# Editing a minibinder against a DUF488 domain-containing protein

The target was a DUF488 domain-containing protein.

Target sequence: MLTLFTNRFQAFQCPQGVPVRITLGAPRFKLPYSLTHSVRELAPRRDYLSQPEPEFTTAYRADLDQLGPERIAARLRQITQAEGDHRLVLLCFEDLAKPGLWCHRRVFAAWWKDVTGDEVRELSPMDQQGTLI

Starting binder sequence: SNKYFKKLNLAQKERVIRLFYRLAEGIQQNKTPEQLIAILNEPAPFQSAEELKALHGKILKYAIEKAKTKKQIKNAILLLKLIAKWIKKKEAQ

Structure prediction before any mutation:
Amino acid sequence: MLTLFTNRFQAFQCPQGVPVRITLGAPRFKLPYSLTHSVRELAPRRDYLSQPEPEFTTAYRADLDQLGPERIAARLRQITQAEGDHRLVLLCFEDLAKPGLWCHRRVFAAWWKDVTGDEVRELSPMDQQGTLI
Amino acid sequence: SNKYFKKLNLAQKERVIRLFYRLAEGIQQNKTPEQLIAILNEPAPFQSAEELKALHGKILKYAIEKAKTKKQIKNAILLLKLIAKWIKKKEAQ
């Protein structure tokens, strides 16, 4: 079983699931949690990184199409098995609560729904799901 | 207050926190005993006795302070019994 969410590095909280980096580089700022998993295949390539959103989106979706949902799911399931948790939180830098910002994690979520039918929910800045501690 | 949890390293704490919240959320959502057992048993073979003791303390605190219904309390007690069995198994190895 595989359940996907998206969030930003600064907003992630441990109860939300297993944090997974999908950026080319790791955050340079200190995190209050372990970030040991990355899926570089889901990071955008440098050759279109600075393009406007429409061109970026087209290129990034083409990369995802080349990988295909089955290969991506197999890679993600390796993490779920290693951690014993089927909930993965795909992390990038951008604060999508701010108007006009966009991030490849939003493009991934739309693509994943298109090809699998499964939702990838962006966790809200205040989504503390079960803050029982 | 959870002495076992405080002694864990960061990675161990994170595993315990995630499993605790999955179980507590499952109880709040009225998951079946079979579903709750599955959530516990998937990671339990890979948990240390110390991690399971920390989890036990968190589930116990949940049962005392947060569980509201008879069903929630019953399911928390079930999980406490199962976690105790896992701890005994780990310590016997």

All structures and outcomes here came from computed models of the complex, not from measurements.

## Trial 1: E25K

E25K reversed a charge on binder helix 2, and the variant ranked lower than the parent sequence (the best design so far, here the starting one). The glutamate had made no consistent contact with the target, yet with lysine the binder could not be placed reliably. The contacts did not explain the loss, and E25 stayed.

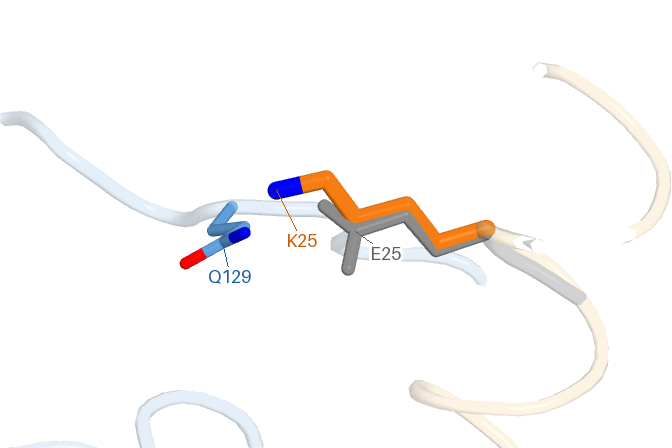
E25K laid onto the parent's pose near target Q129, with the old side chain in gray, the new one in orange and the target in blue. Each close-up shows one of several predicted models, with close polar atoms joined by dashes; only those that persist from model to model count as bonds in the text.

## Trial 2: F20A

F20A cut a helix 2 side chain down to a methyl group, and the predicted effect was positive. The phenylalanine had found no lasting partner, whereas alanine packed against target I133, and binder A24 gained contact with target L132. Removing the ring probably let the helix settle closer to these hydrophobic residues. The edit was carried forward.

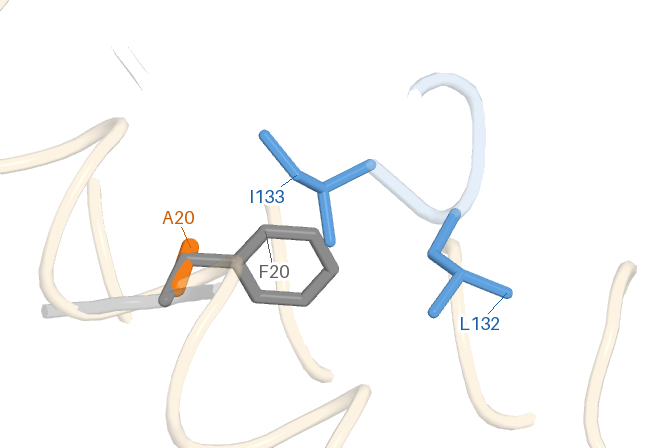
F20A beside target L132 and I133.

## Trial 3: I17L and R18N

With I17L and R18N together on helix 2, the design ranked far lower. Binder I17 had rested on target C14 and P15, while R18 had lain against target C14, G17 and V18 and formed salt bridges with E83 and D85. The variant had no dependable pose. Short, neutral asparagine cannot replace those bridges, but this trial could not divide the loss between the edits. Neither was kept.

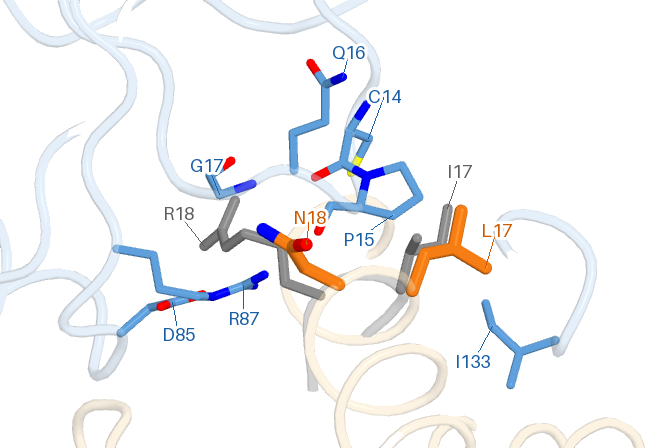
I17L and R18N laid onto the parent's pose, among target residues including C14, P15, G17 and D85.

## Trial 4: K66N

The modelled interaction got weaker with K66N on helix 4. Lysine had only grazed target T131 and L132, whereas asparagine formed a hydrogen bond to the T131 backbone. A new hydrogen bond need not be a net gain, since polar groups give up water to form it, and the lysine's length or charge may have mattered more. K66 was retained.

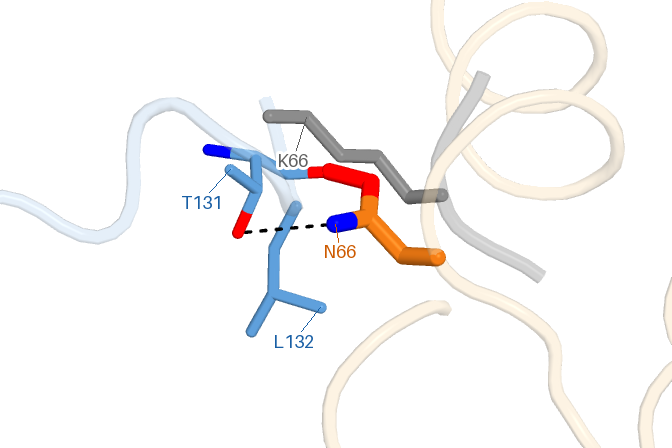
K66N next to target T131 and L132.

## Trial 5: F46V and Y62F

F46V on helix 3 came with Y62F on helix 4, and the pair ranked higher. Position 46 gave up a faint contact with target Q81, and binder E14 stopped packing against target Y33. Position 62, however, went from brushing target L132 to packing against it. A ring without a hydroxyl plausibly suited that leucine better, although neither edit was tested alone. Both entered the parent sequence.

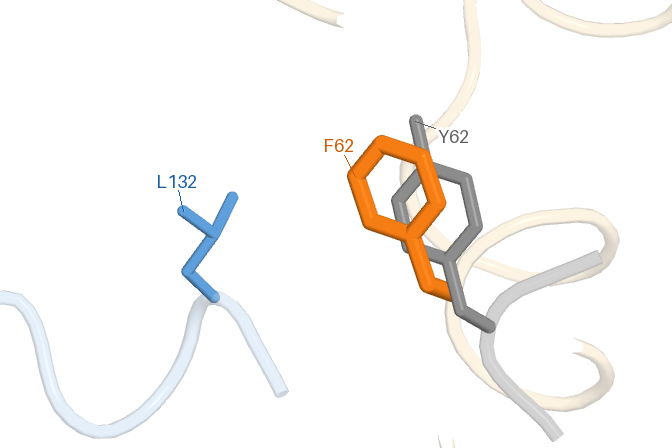
Y62F beside target L132.

## Trial 6: L10Y and I17F

L10Y and I17F placed aromatic rings on helix 2, with a strongly negative predicted effect. Binder L10 had skimmed target P32, Y33 and S34, and I17 had fitted against target C14, P15 and I133. No trustworthy pose emerged for the variant, so crowding at either site was only a possible explanation. Both edits were dropped.

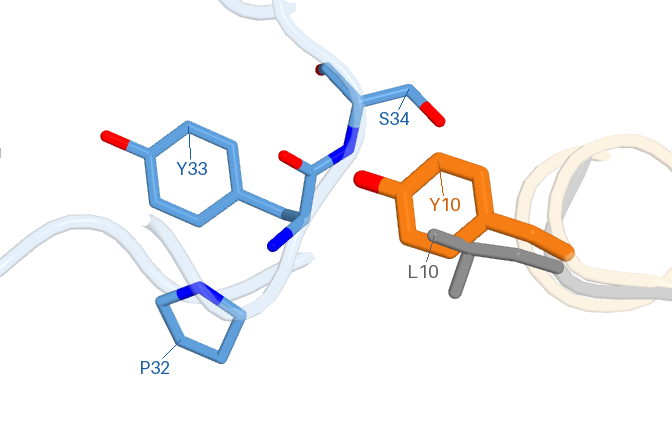
L10Y laid onto the parent's pose near target P32, Y33 and S34.

## Trial 7: I17L

On its own, I17L ranked far below the parent sequence. Isoleucine had reached target C14, P15 and I133, but leucine reached only C14. These side chains are the same size and branch at different carbons, so the site appeared to select for shape as well as hydrophobicity. This edit could by itself have accounted for a large drop in trial 3, and it was discarded.

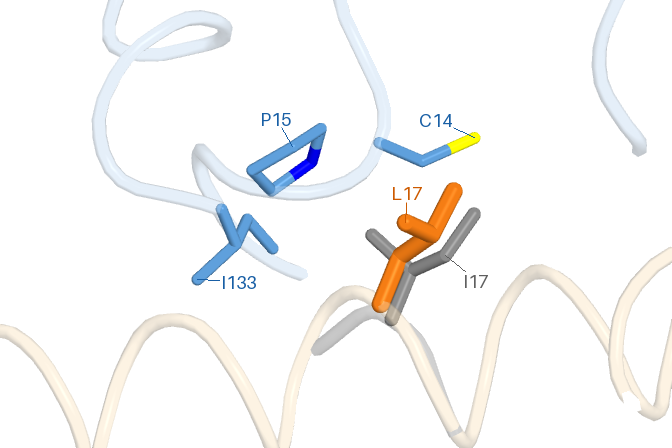
I17L with target C14, P15 and I133.

## Trial 8: L10N

L10N put a small amide on helix 2, and the design ranked lower. Of leucine's light contacts with target P32, Y33 and S34, asparagine kept only that with S34, while binder Y21 gained packing against target M126. Retreat from the proline and tyrosine may have caused the loss, though such marginal contacts were thin evidence. L10 stayed.

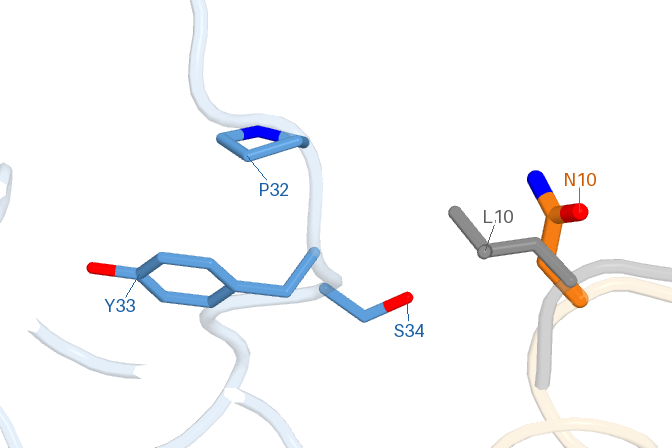
L10N alongside target P32, Y33 and S34.

## Trial 9: F62M

F62M made the modelled interaction much weaker. Methionine still packed against target L132, as phenylalanine had, but binder Y21 lost its contact with target I133. A rigid ring may have held this end of the target chain against the binder better than a flexible side chain could. The parent sequence kept F62.

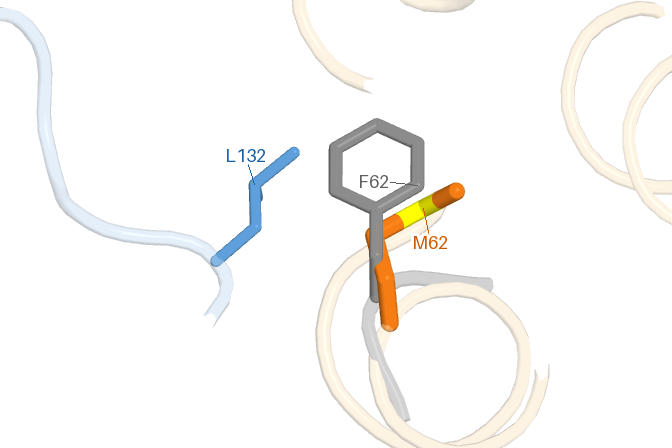
F62M next to target L132.

## Trial 10: I17F

Tested alone, I17F had a large negative predicted effect. The ring met the same target residues as isoleucine, C14, P15 and I133, but its neighbours shifted. Binder R18 lost target V18 and came near the like-charged target R87, and binder A20 lost target I133, although Y21 gained target M126. The extra bulk seemed to disturb the surrounding fit, and the edit was rejected.

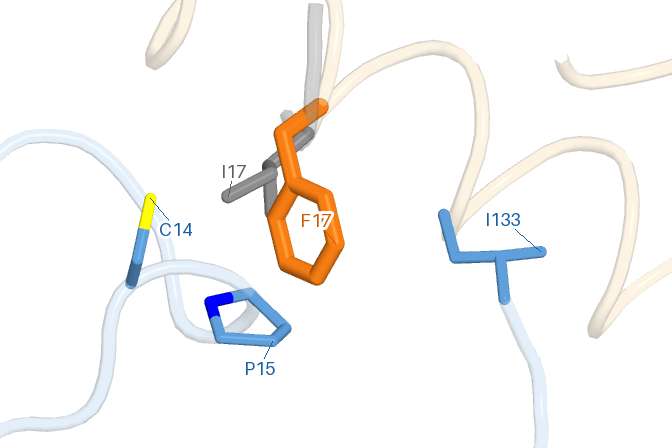
I17F among target C14, P15 and I133.

## Trial 11: I17W

I17W introduced a still larger ring and ranked far lower. Tryptophan preserved the packing against target C14, P15 and I133, and binder E14 even regained target Y33, so the contacts alone did not explain the drop. Together with leucine and phenylalanine, it suggested a need for the compact, beta-branched shape of isoleucine, which remained in place.

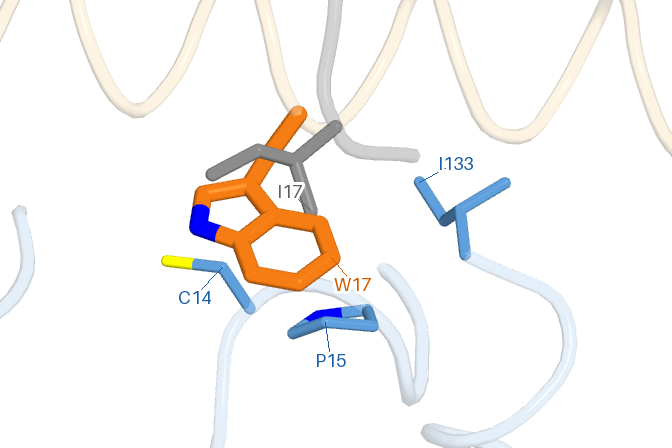
I17W beside target C14, P15 and I133.

## Trial 12: A24L

The predicted effect of A24L, on helix 2, was negative. Leucine touched target L132 just as alanine had, but binder F62 lost that same residue and A20 lost target I133. The larger side chain probably acted as a wedge, holding its neighbours away from the target. A24 was kept.

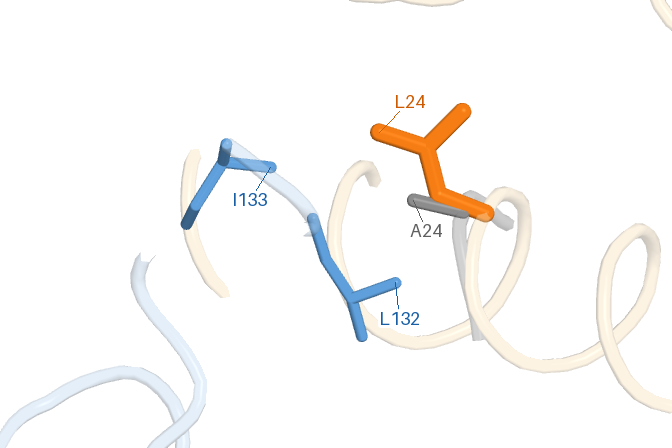
A24L near target L132 and I133.

## Trial 13: E14D and Y21Q

E14D and Y21Q, both on helix 2, together weakened the modelled interaction. The shorter aspartate kept target C14 and the hydrogen bond to the target S34 backbone, but lost the bond to the serine side chain and shifted its packing from S34 to Y33. Glutamine at 21 kept target P15 and I133, trading packing on L132 for contact with T131 and a hydrogen bond to the L132 backbone.

New contacts from binder L10 to target Y33 and S34, and from binder E25 to target L132, did not compensate. Either edit could have been responsible, and neither was carried forward.

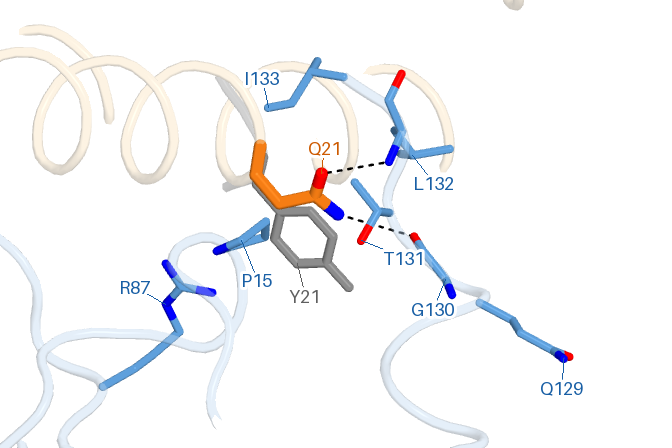
Y21Q among target residues including P15, T131, L132 and I133.

## Trial 14: R18G and F62Y

Combining R18G with F62Y sent the design far down the ranking. Glycine removed the side chain that had paired with target E83 and D85, and it also tends to destabilize a helix. Tyrosine returned a hydroxyl to the ring that had packed against target L132. The variant's placement was too uncertain to read new contacts from, and both edits were set aside.

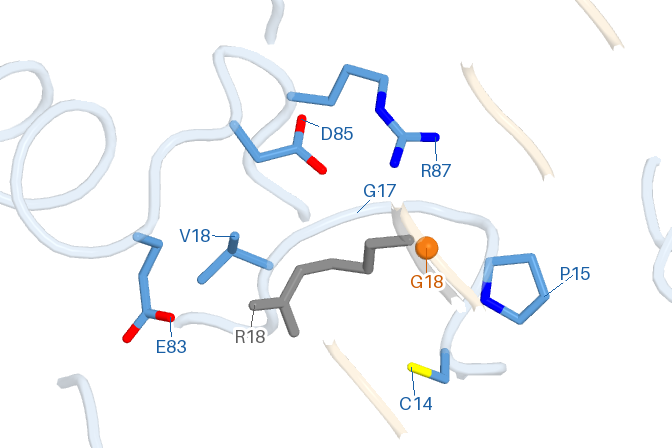
R18G laid onto the parent's pose, with target residues including C14, V18, E83 and D85.

## Trial 15: P43G

With P43G on helix 3, the modelled interaction became much stronger. Glycine, like proline, made only glancing contact with target G84, so the local contact did not explain the gain. Elsewhere, binder L10 and E14 gained packing against target Y33, and Y21 against target M126, while binder Q28 lost target L132. Removing proline's backbone constraint may have let the binder seat itself better. The variant became the parent sequence.

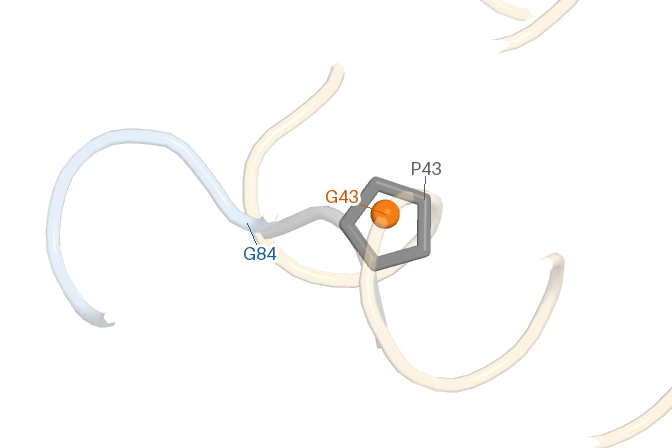
P43G beside target G84.

## Trial 16: R18E

The charge reversal R18E ranked far lower. Arginine's packing against target C14, G17 and V18 and its salt bridges with E83 and D85 disappeared. The binder took a different pose, in which the glutamate lay against target R28 and hydrogen-bonded to its backbone. Repulsion from the acidic pair likely disfavored the original site, and the edit was not kept.

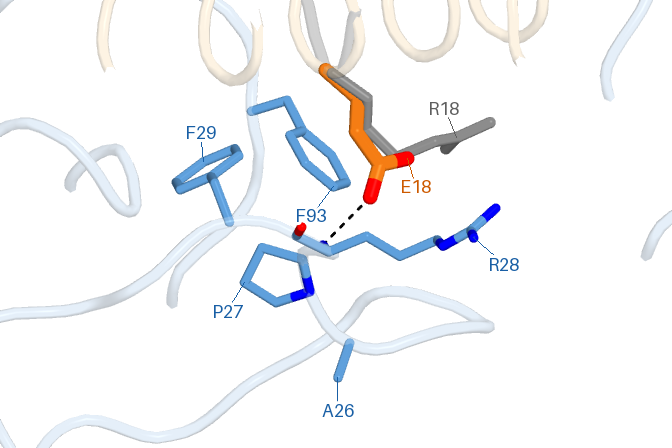
R18E with the old binder laid onto the new pose, near target A26, P27, R28, F29 and F93.

## Trial 17: L10Q

L10Q left the ranking essentially unchanged. Leucine had packed against target Y33, whereas glutamine only brushed P32, Y33 and S34. This position evidently tolerated a polar residue, and glutamine's extra length may explain why it fared better than asparagine had in an earlier parent sequence. With nothing gained, L10 stayed.

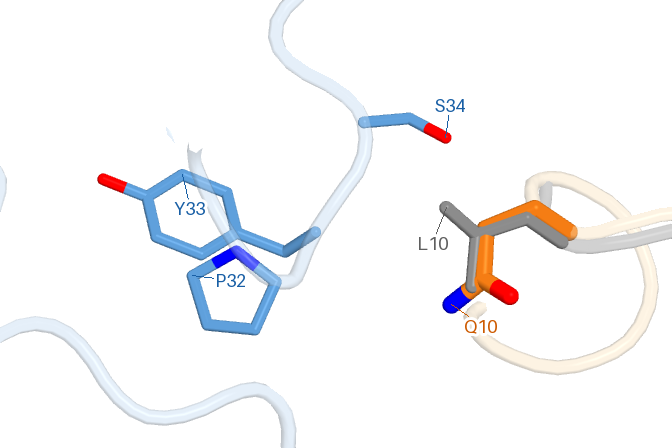
L10Q near target P32, Y33 and S34.

## Trial 18: L10Q and E14D

Pairing L10Q with E14D had a roughly neutral predicted effect. Glutamine packed against target Y33 and S34. Aspartate held target C14, Y33 and the S34 backbone, but lost its packing and side-chain hydrogen bond with that serine. Binder R15 gained a salt bridge with target E83, while binder R22 lost a hydrogen bond to target H86.

This tolerance of aspartate hinted that Y21Q had been the costlier edit in trial 13, though the backgrounds differed. The parent sequence was unchanged.

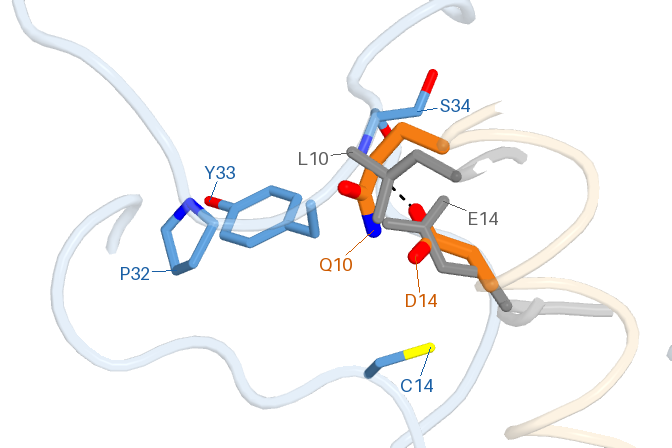
L10Q and E14D with target C14, P32, Y33 and S34.

## Trial 19: A11T

A11T, on helix 2, ranked about level with the parent sequence. Alanine had scarcely reached target S34, and threonine formed a hydrogen bond to it. The bond perhaps did little more than replace one to water, and the edit was not adopted.

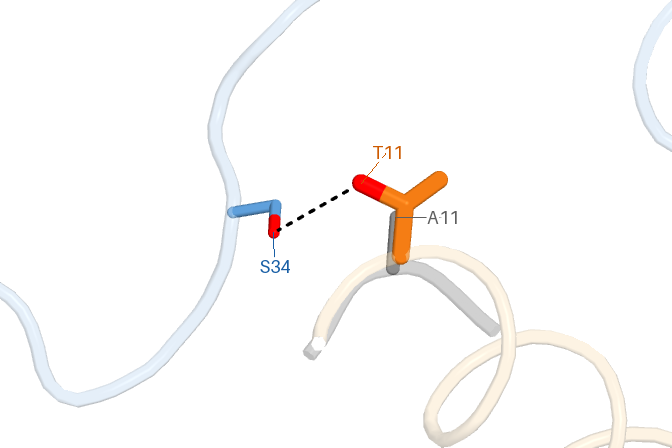
A11T next to target S34.

## The best design and what the target favors

The best design came from trial 15. It carried F20A, P43G, F46V and Y62F, ranked far above the start and had a confidently predicted interface.

Final binder sequence: SNKYFKKLNLAQKERVIRLAYRLAEGIQQNKTPEQLIAILNEGAPVQSAEELKALHGKILKFAIEKAKTKKQIKNAILLLKLIAKWIKKKEAQ

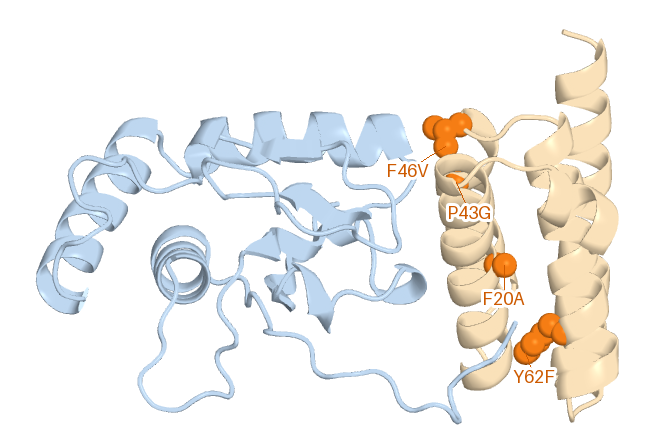
The whole final complex, with the target in pale blue, the binder in pale orange and the side chains that differ from the start as orange spheres.

The predictions favored an interface carried by binder helix 2. Position 17 needed isoleucine against target C14 and P15, and position 18 favored a long, positive arginine that could reach target E83 and D85. Around target L132 and I133, the preferred arrangement was small alanines at binder positions 20 and 24, with aromatic rings at 62 and, less certainly, 21. Nearby, lysine did better than asparagine at 66, and glutamate better than lysine at 25.

On helix 3, the models strongly preferred glycine to proline at 43. In the final complex, binder E42 lay against target G84, D85 and H86, and V46 against target E83 and G84. Binder positions 10, 11 and 14, near target Y33 and S34, were more forgiving, although asparagine at 10 ranked lower.

The changes to avoid, as predicted, were leucine or a ring at 17, loss of the arginine at 18, bulk at 20 or 24, and methionine at 62. Added hydrogen bonds brought no predicted gain on their own, and the models favored closely fitted hydrophobic side chains beside an arginine paired with the target's acidic patch.